Student: An aspartate sits about a helical turn from an isoleucine and a phenylalanine on this bacterial PBS lyase, putting a charge beside a greasy patch. What does a site like that want from a minibinder?

The target is: MRYQQSAPMSRSEAETSLQSGDVESICETMVSLAFHDPDLEWVQEQCLMLSSHSDPRVRSVAATCLGHLARIHGNLDLTRVLPCLKALLLDSLTAGYAETALSDIRIFVHPLD

The starting binder is: MSRERLKELARYGLELLLNNDLDEAIRKLEAEMKGEDAEDVEFIVRYIRKYGKLYSRFHFYYQLRPYQ

A model of the two together, with the target as the first chain:
């Protein structure tokens, strides 16, 4: 079985979904934005806000999407992103996703030590 | 290994995961890296294994959905 890419979404559709309270809808939207929306600053902000969401699935997708932004754009606001990912490393439900995002940053943005 | 080669191999490994089971993706990736520095090979293989473990090709609902 093979995977398929997330489909693009309009900014208006995305904003509605992110306010919906539906975890699956929020997660699908974040992935779509990370792959397709060209506004790095705005998408990164959405990831940072969602990284403290009450549901660990949303927090994990936020971390994953920060990794996608690193790979796609080759840049991130590391001053804001690194503390976020380090906090997610402390939670066993999100740590693996945060580690993978840190590896993306190490490869595509900046060696981390 | 240059950073550009590192990025290229990482992207290649992720593409392999879209079409192959994890073990097969790793085998193909290692063949592409034949002759590369062992530490660089280990880093890239571990990176792809992390992705493969966290994003099973059967259960990636967020960005890597199975084909229908």
């Amino acid at each position: 079985m093979r995977y398929q890419q997330s489909a693009p979404m309009s900014r208006s559709e995305a904003e509605t979904s992110l306010q919906s309270g539906d975890v699956e809808s929020i997660c699908e939207t974040m992935v779509s934005l990370a792959f397709h929306d060209p506004d790095l600053e705005w998408v990164q902000e959405q990831c940072l806000m969602l990284s403290s969401h009450s549901d660990p699935r949303v927090r994990s997708v936020a971390a994953t999407c920060l990794g996608h932004l690193a790979r796609i754009h080759g840049n991130l606001d590391l001053t804001r992103v690194l503390p976020c990912l380090k906090a997610l490393l402390l939670d066993s439900l999100t740590a693996g996703y945060a580690e993978t995002a840190l590896s993306d940053i190490r490869i595509f943005v900046h060696p981390l030590d | 290994m240059s950073r550009e080669r590192l990025k290229e191999l990482a992207r290649y490994g992720l593409e392999l995961l879209l079409n192959n089971d994890l073990d097969e993706a790793i085998r193909k990736l290692e063949a592409e890296m034949k002759g590369e520095d062992a530490e660089d090979v280990e880093f890239i293989v571990r990176y792809i294994r992390k992705y493969g473990k966290l994003y099973s090709r059967f259960h990636f609902y967020y960005q890597l959905r199975p084909y229908q």

Tutor: That is target D104, with I107 and F108 nearby. The binder meets them with helices 1 and 3, while its tail lies along the target's N-terminus. All structures and outcomes here are computed predictions of binding, not measurements. Each mutant is compared with its parent, the best design so far.

Student: Binder Y47 hydrogen-bonds to target D104 and rests against S103 and I107. What does Y47S do?

Tutor: It is predicted to bind far worse, with no reliable placement on the target. Serine keeps a hydroxyl, but probably lacks the reach and packing surface the ring supplies.

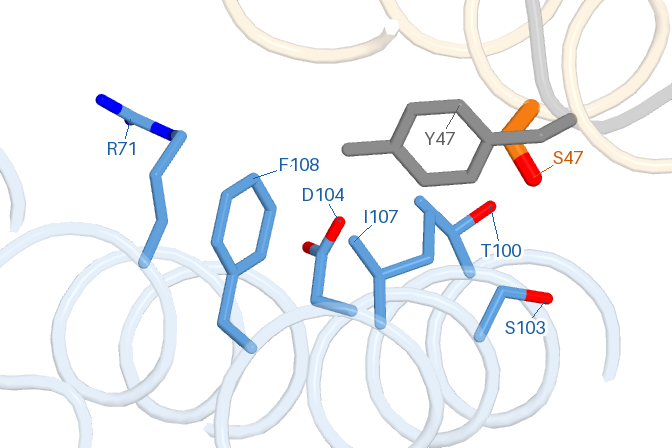
Y47S, with the old side chain gray, the new one orange, and target R71, T100, S103, D104, I107 and F108 blue. Only one of the repeated predictions is pictured each time, with dashes for its possible hydrogen bonds; a bond that most other predictions lack is treated as absent in the text.

Student: The binder's R57, on helix 3, has no lasting contact. What about R57W?

Tutor: It underperforms badly in silico, and its docking becomes uncertain. The contacts don't explain this, though the bulky indole might disturb how the helix sits.

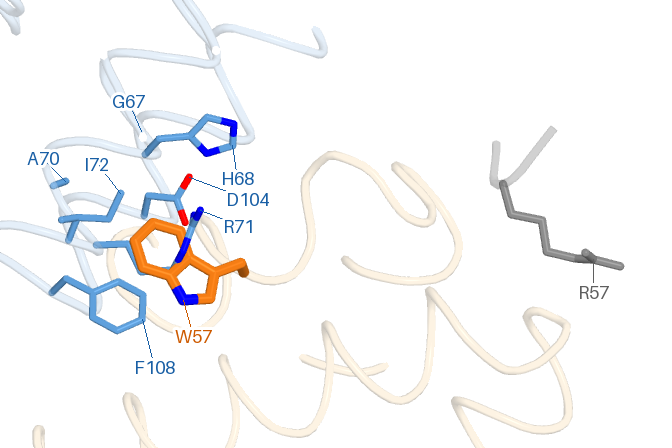
R57W overlaid on the parent's pose, with target H68, R71, I72, D104 and F108.

Student: And K28L/Y55F? Binder K28 on helix 2 is off the interface, and Y55 on helix 3 only grazes target Y3.

Tutor: Predicted binding is about the same. Neither new side chain holds the target, although binder L64 gains a backbone hydrogen bond with target Q4. The lysine's charge and the tyrosine's hydroxyl seem dispensable.

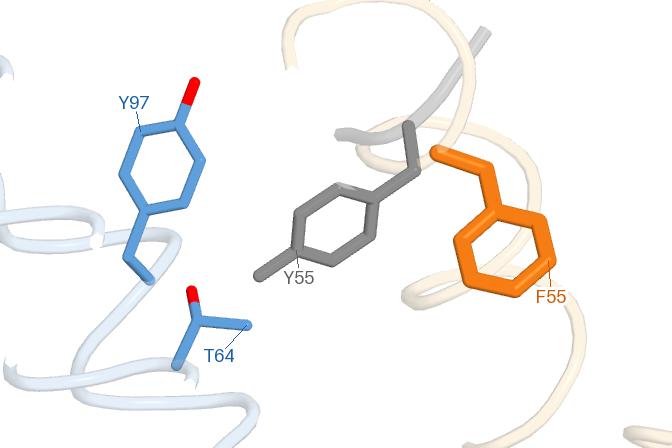
Y55F with target T64 and Y97.

Student: F43A/L54V/R57Q changes helix 3, where F43 lies against target R106 and I107, L54 meets target G96 and Y97, and binder R57 is free. How does it fare?

Tutor: The modelled interface deteriorates. A43 loses touch and V54 keeps only target Y97. Binder A10 and Q63 also let go of target I107 and F35, respectively. Lost hydrophobic bulk is a likely cause, but no single swap can be blamed.

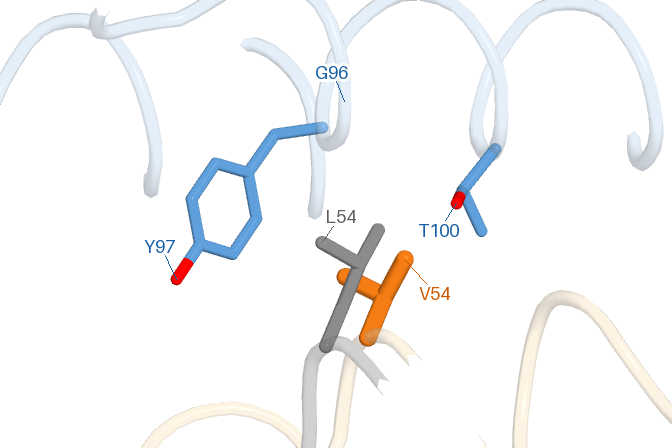
L54V with target G96, Y97 and T100.

Student: K50, also on binder helix 3, hydrogen-bonds to target S103. What happens with K50N?

Tutor: It outperforms the parent in silico and replaces it. N50 only brushes target E99 and T100, but binder R46 gains a salt bridge to E99, and F43 now meets target S103. The shorter, neutral side chain may let its neighbours settle in.

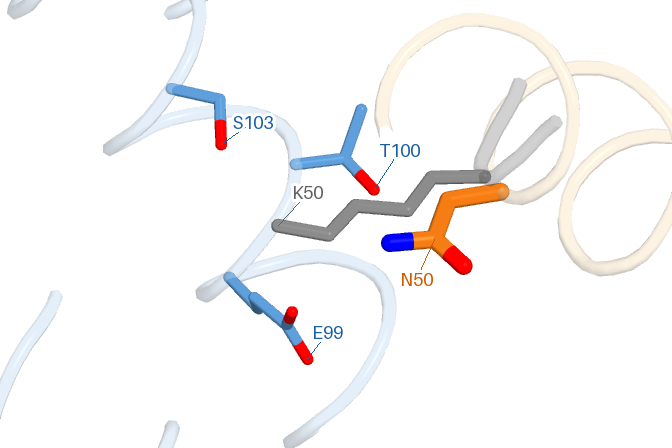
K50N with target E99, T100 and S103.

Student: What about K7Q/A10E/F43N? On helix 1, K7 touches target F108 and A10 touches I107 and F108, while F43 covers target S103, R106 and I107.

Tutor: This is expected to be a much weaker binder, and no trustworthy complex emerges. Putting a charge and polar amides against the greasy patch probably costs too much, though the swaps can't be separated.

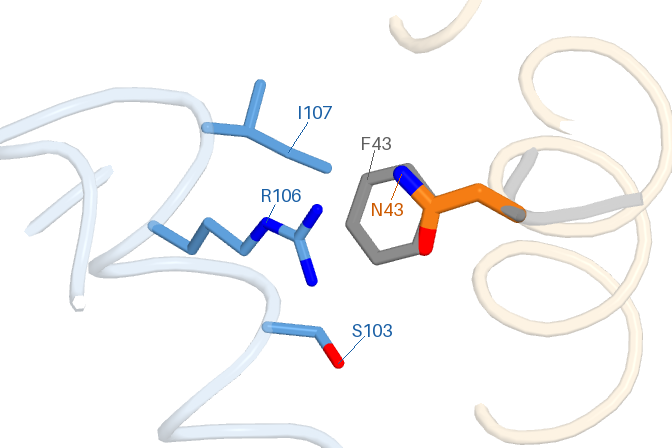
F43N overlaid on the parent's pose, with target S103, R106 and I107.

Student: Suppose that same phenylalanine changes alone, as F43H?

Tutor: The predicted effect is neutral. H43 only skims target R106 and I107, and binder R46 loses its salt bridge. Those losses don't explain a tie; perhaps a flat ring still fills enough space.

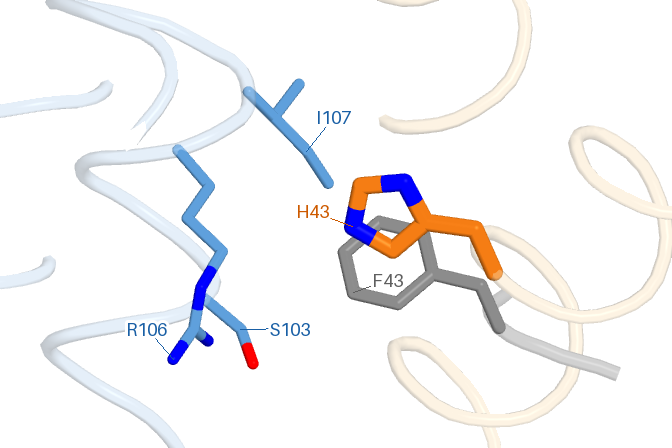
F43H with target S103, R106 and I107.

Student: In L14F/F60G/R65P, helix 1's L14 leans on target R71, while helix 3's F60 and the tail's R65 have no stable partner in this parent. What follows?

Tutor: It matches the parent in silico. F14 still leans on target R71, and binder R11 loses target F108. Either hydrophobic side chain seems able to lie along that arginine.

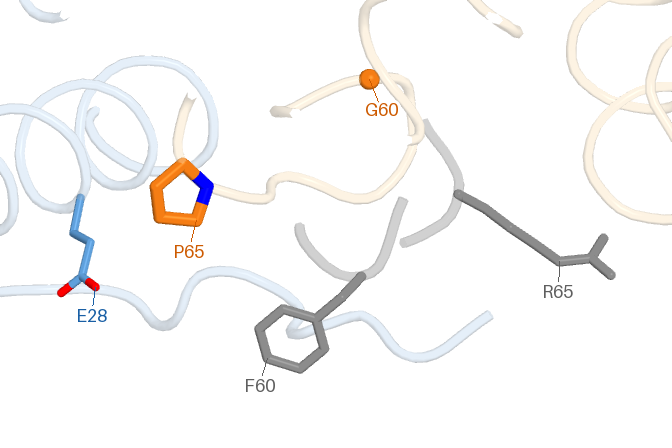
R65P and F60G with target E28, the parent overlaid on the mutant's pose.

Student: And F60M/Y61K? F60 is unengaged, and its neighbour Y61 rests on target E28.

Tutor: It is predicted to bind about as well. M60 stays unengaged, while K61 forms a salt bridge with target E24, which may offset the lost ring contact.

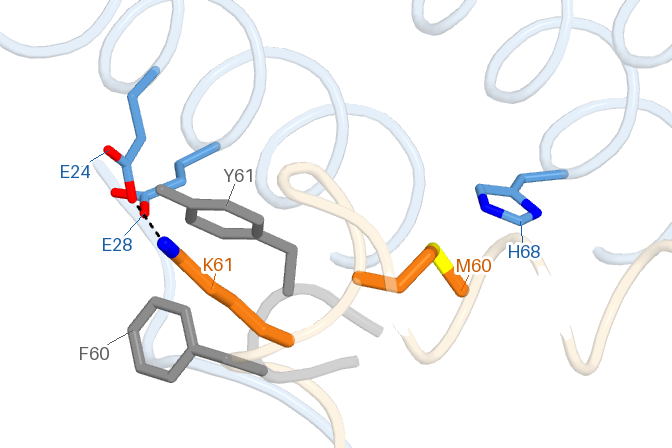
Y61K and F60M with target E24, E28 and H68, the parent overlaid on the mutant's pose.

Student: Binder R3 hydrogen-bonds to the backbone of target R106 and I107 and touches P111. In the tail, L64 meets target Q5 and F35. What does R3G/L64H do?

Tutor: The modelled interface improves, making this the parent. G3 hardly reaches target P111, while H64 lies along target Y3, Q4 and Q5. The binder shifts, so its F60 meets target C27, and its Y61 contacts target V61 and hydrogen-bonds to the backbone of target R57. Histidine may suit that fairly polar stretch, or losing the arginine may free the binder to move.

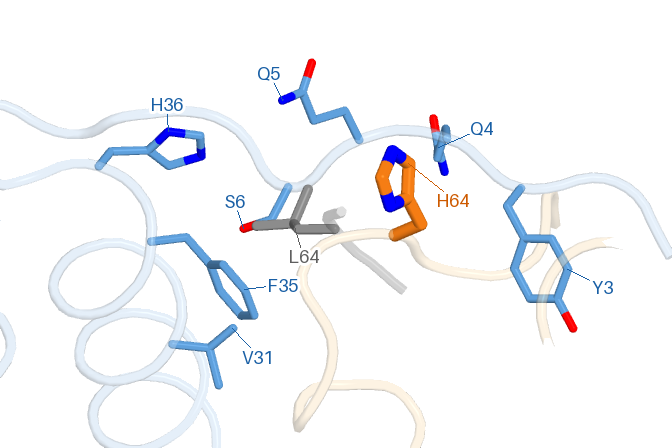
L64H with target Y3, Q4, Q5, S6 and F35.

Student: How about G3Q/Y61K/R65S? G3 grazes target P111. Y61 now touches target S60, V61, T64 and Y97, with hydrogen bonds to target R57 and H68. R65 pairs backbones with target Q4 and touches E28.

Tutor: Predicted binding holds level. The pose moves again: Q3 hydrogen-bonds to the backbone of target R106, I107 and L112, K61 disengages, and S65 just brushes target Y3. Binder L18 gains target Y3, while Q63 loses its hold. Gains at one end may balance losses at the other.

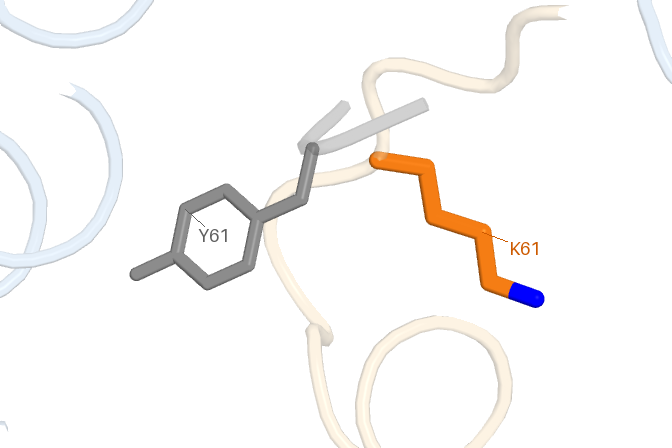
Y61K, the parent overlaid on the mutant's pose, with no target residue near enough to draw.

Student: In this parent, N50 hydrogen-bonds to target E99. What about N50T?

Tutor: The predicted effect is strongly negative. T50 makes only glancing contact with target G96, E99 and T100. Binder Y51 loses its packing against target H68 and D104, and Y61 its bond to target R57. Threonine branches close to the backbone, which may unseat this stretch of helix.

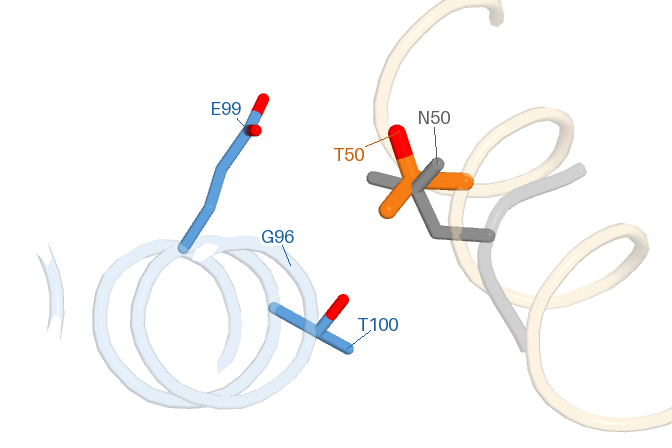
N50T with target G96, E99 and T100.

Student: And K34R/L54I/R57K? L54 sits on target Y97 and T100, while the binder's loop residue K34 and its R57 hold nothing.

Tutor: It is expected to be a stronger binder, and becomes the parent. I54 adds target T64, K57 grazes target Y97, and R34 stays clear. Binder N50 and F58 gain packing on target T100 and S60, respectively, and Y51 trades a hydrogen bond to target R71 for one to H68, though F60 and Y61 give up contacts. Isoleucine's shape plausibly fits better here, but its contribution isn't isolated.

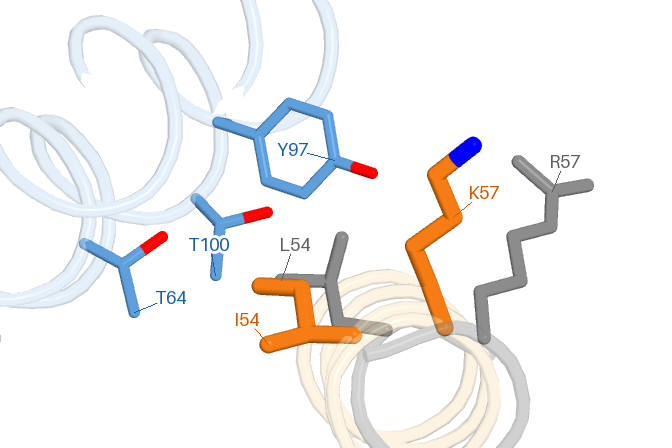
L54I and R57K with target T64, Y97 and T100.

Student: Binder F43 still covers target S103, R106 and I107. How does F43Q compare?

Tutor: It underperforms in silico. Q43 scarcely reaches R106 and I107, and binder N50 loses its bond to target E99. Since histidine is tolerated in an earlier parent, ring shape may matter more than greasiness alone.

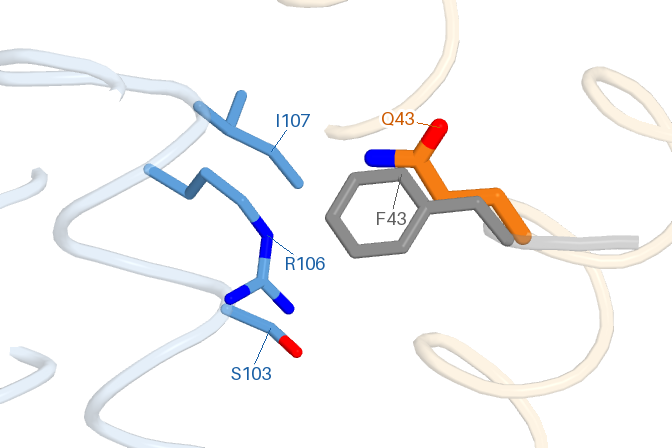
F43Q with target S103, R106 and I107.

Student: What of G3A/R46K/Y62H? G3 is now free, R46 pairs with target E99, and helix 3's Y62 nestles against target V31, F35 and H68, hydrogen-bonding to that histidine.

Tutor: There is little predicted change. A3 stays free, K46 keeps the salt bridge, and H62 disengages. Binder N50, F58 and Y61 also shed contacts, but F60 settles onto target C27, E28 and V31, which may compensate.

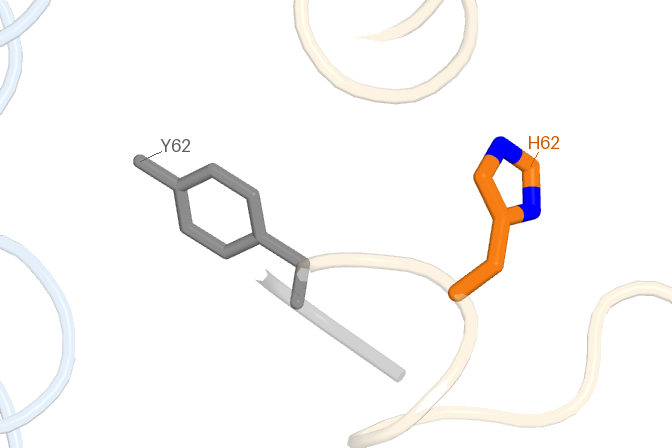
Y62H, the parent overlaid on the mutant's pose, with no target residue near enough to draw.

Student: R46E/Y47E/K57R alters that same partner of target E99, the tyrosine bonded to target D104, and the lysine grazing target Y97. What is the result?

Tutor: It is predicted to bind much worse, with no dependable pose. The new glutamates would face the target's E99 and D104, so repulsion is a likely cause, along with losing the ring.

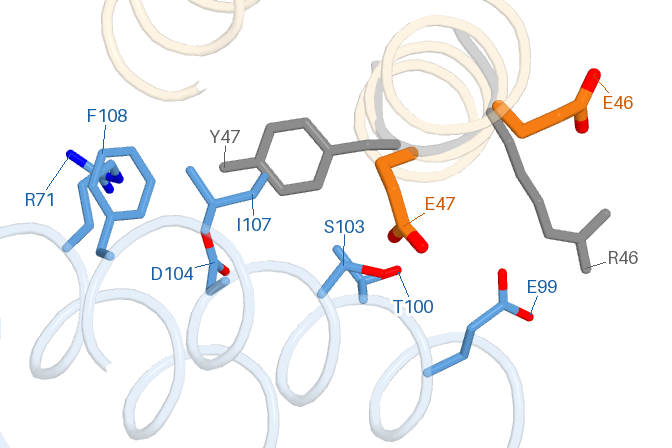
Y47E and R46E overlaid on the parent's pose, with target E99, S103, D104 and I107.

Student: And F60R/H64S/R65W? F60 skims target E24 and E28, H64 touches target Q4, and R65 has no firm partner.

Tutor: The modelled interface is about as good as before. R60 forms a salt bridge with target E24 but sits near the like charge of target R57. S64 loses contact, while W65 finds target F35. These trades may cancel.

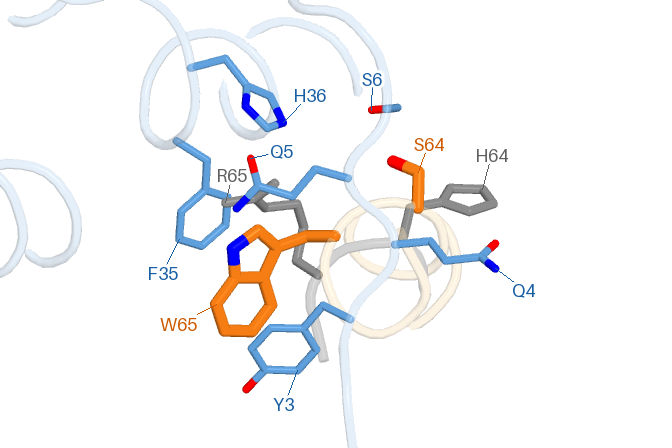
H64S and R65W with target Y3, Q4, Q5 and F35.

Student: Binder Y51 hydrogen-bonds to target H68 and D104, and lies against both and T100. What does Y51H do?

Tutor: It is expected to be a weaker binder. H51 keeps T100 and the bond to D104 but loses H68. Binder I54 and F58 lose packing too, despite gains at F60 and Y61. Histidine is probably too short to bridge the site as tyrosine does.

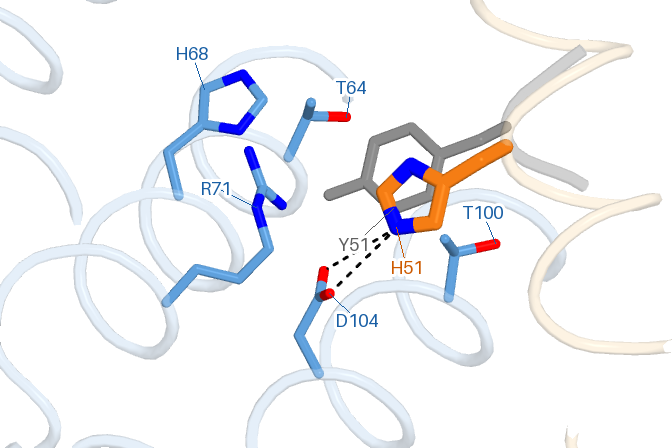
Y51H with target T64, H68, R71, T100 and D104.

Student: Which design comes out best overall?

Tutor: The one carrying R3G/K34R/K50N/L54I/R57K/L64H. It is predicted to bind far better than the start, with a confidently modelled interface.

Its sequence is: MSGERLKELARYGLELLLNNDLDEAIRKLEAEMRGEDAEDVEFIVRYIRNYGKIYSKFHFYYQHRPYQ

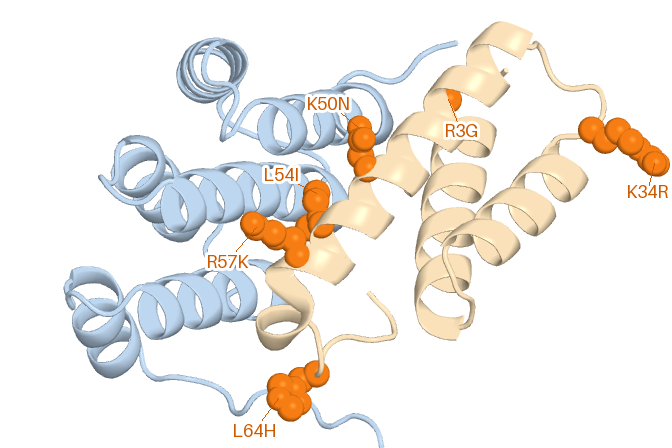
The final complex, with the target pale blue, the binder pale orange, and side chains that differ from the start as orange spheres.

Student: So what does this target want from a binder?

Tutor: The predictions favor an interface carried by binder helix 3, with tyrosines at 47 and 51 that pack against the target and hydrogen-bond to its D104. Around them, they favor a ring at 43 over target R106 and I107, a positive charge at 46 facing target E99, and asparagine at 50. Isoleucine at 54 appears to suit target T64, Y97 and T100, though it arrives with other swaps. On binder helix 1, L6, K7, A10 and R11 cover the target's I107 and F108 patch. Binder F58, Y61, Y62 and H64 extend the interface, but the positions tried from 60 to 65 accept varied chemistry.

The predictions disfavor acids facing target E99 and D104, trading the rings at 43 and 47 for small or flexible side chains, and crowding polar groups onto the greasy patch. They also argue against threonine at binder position 50, histidine at 51, and tryptophan at 57, even though that last position hardly meets the target.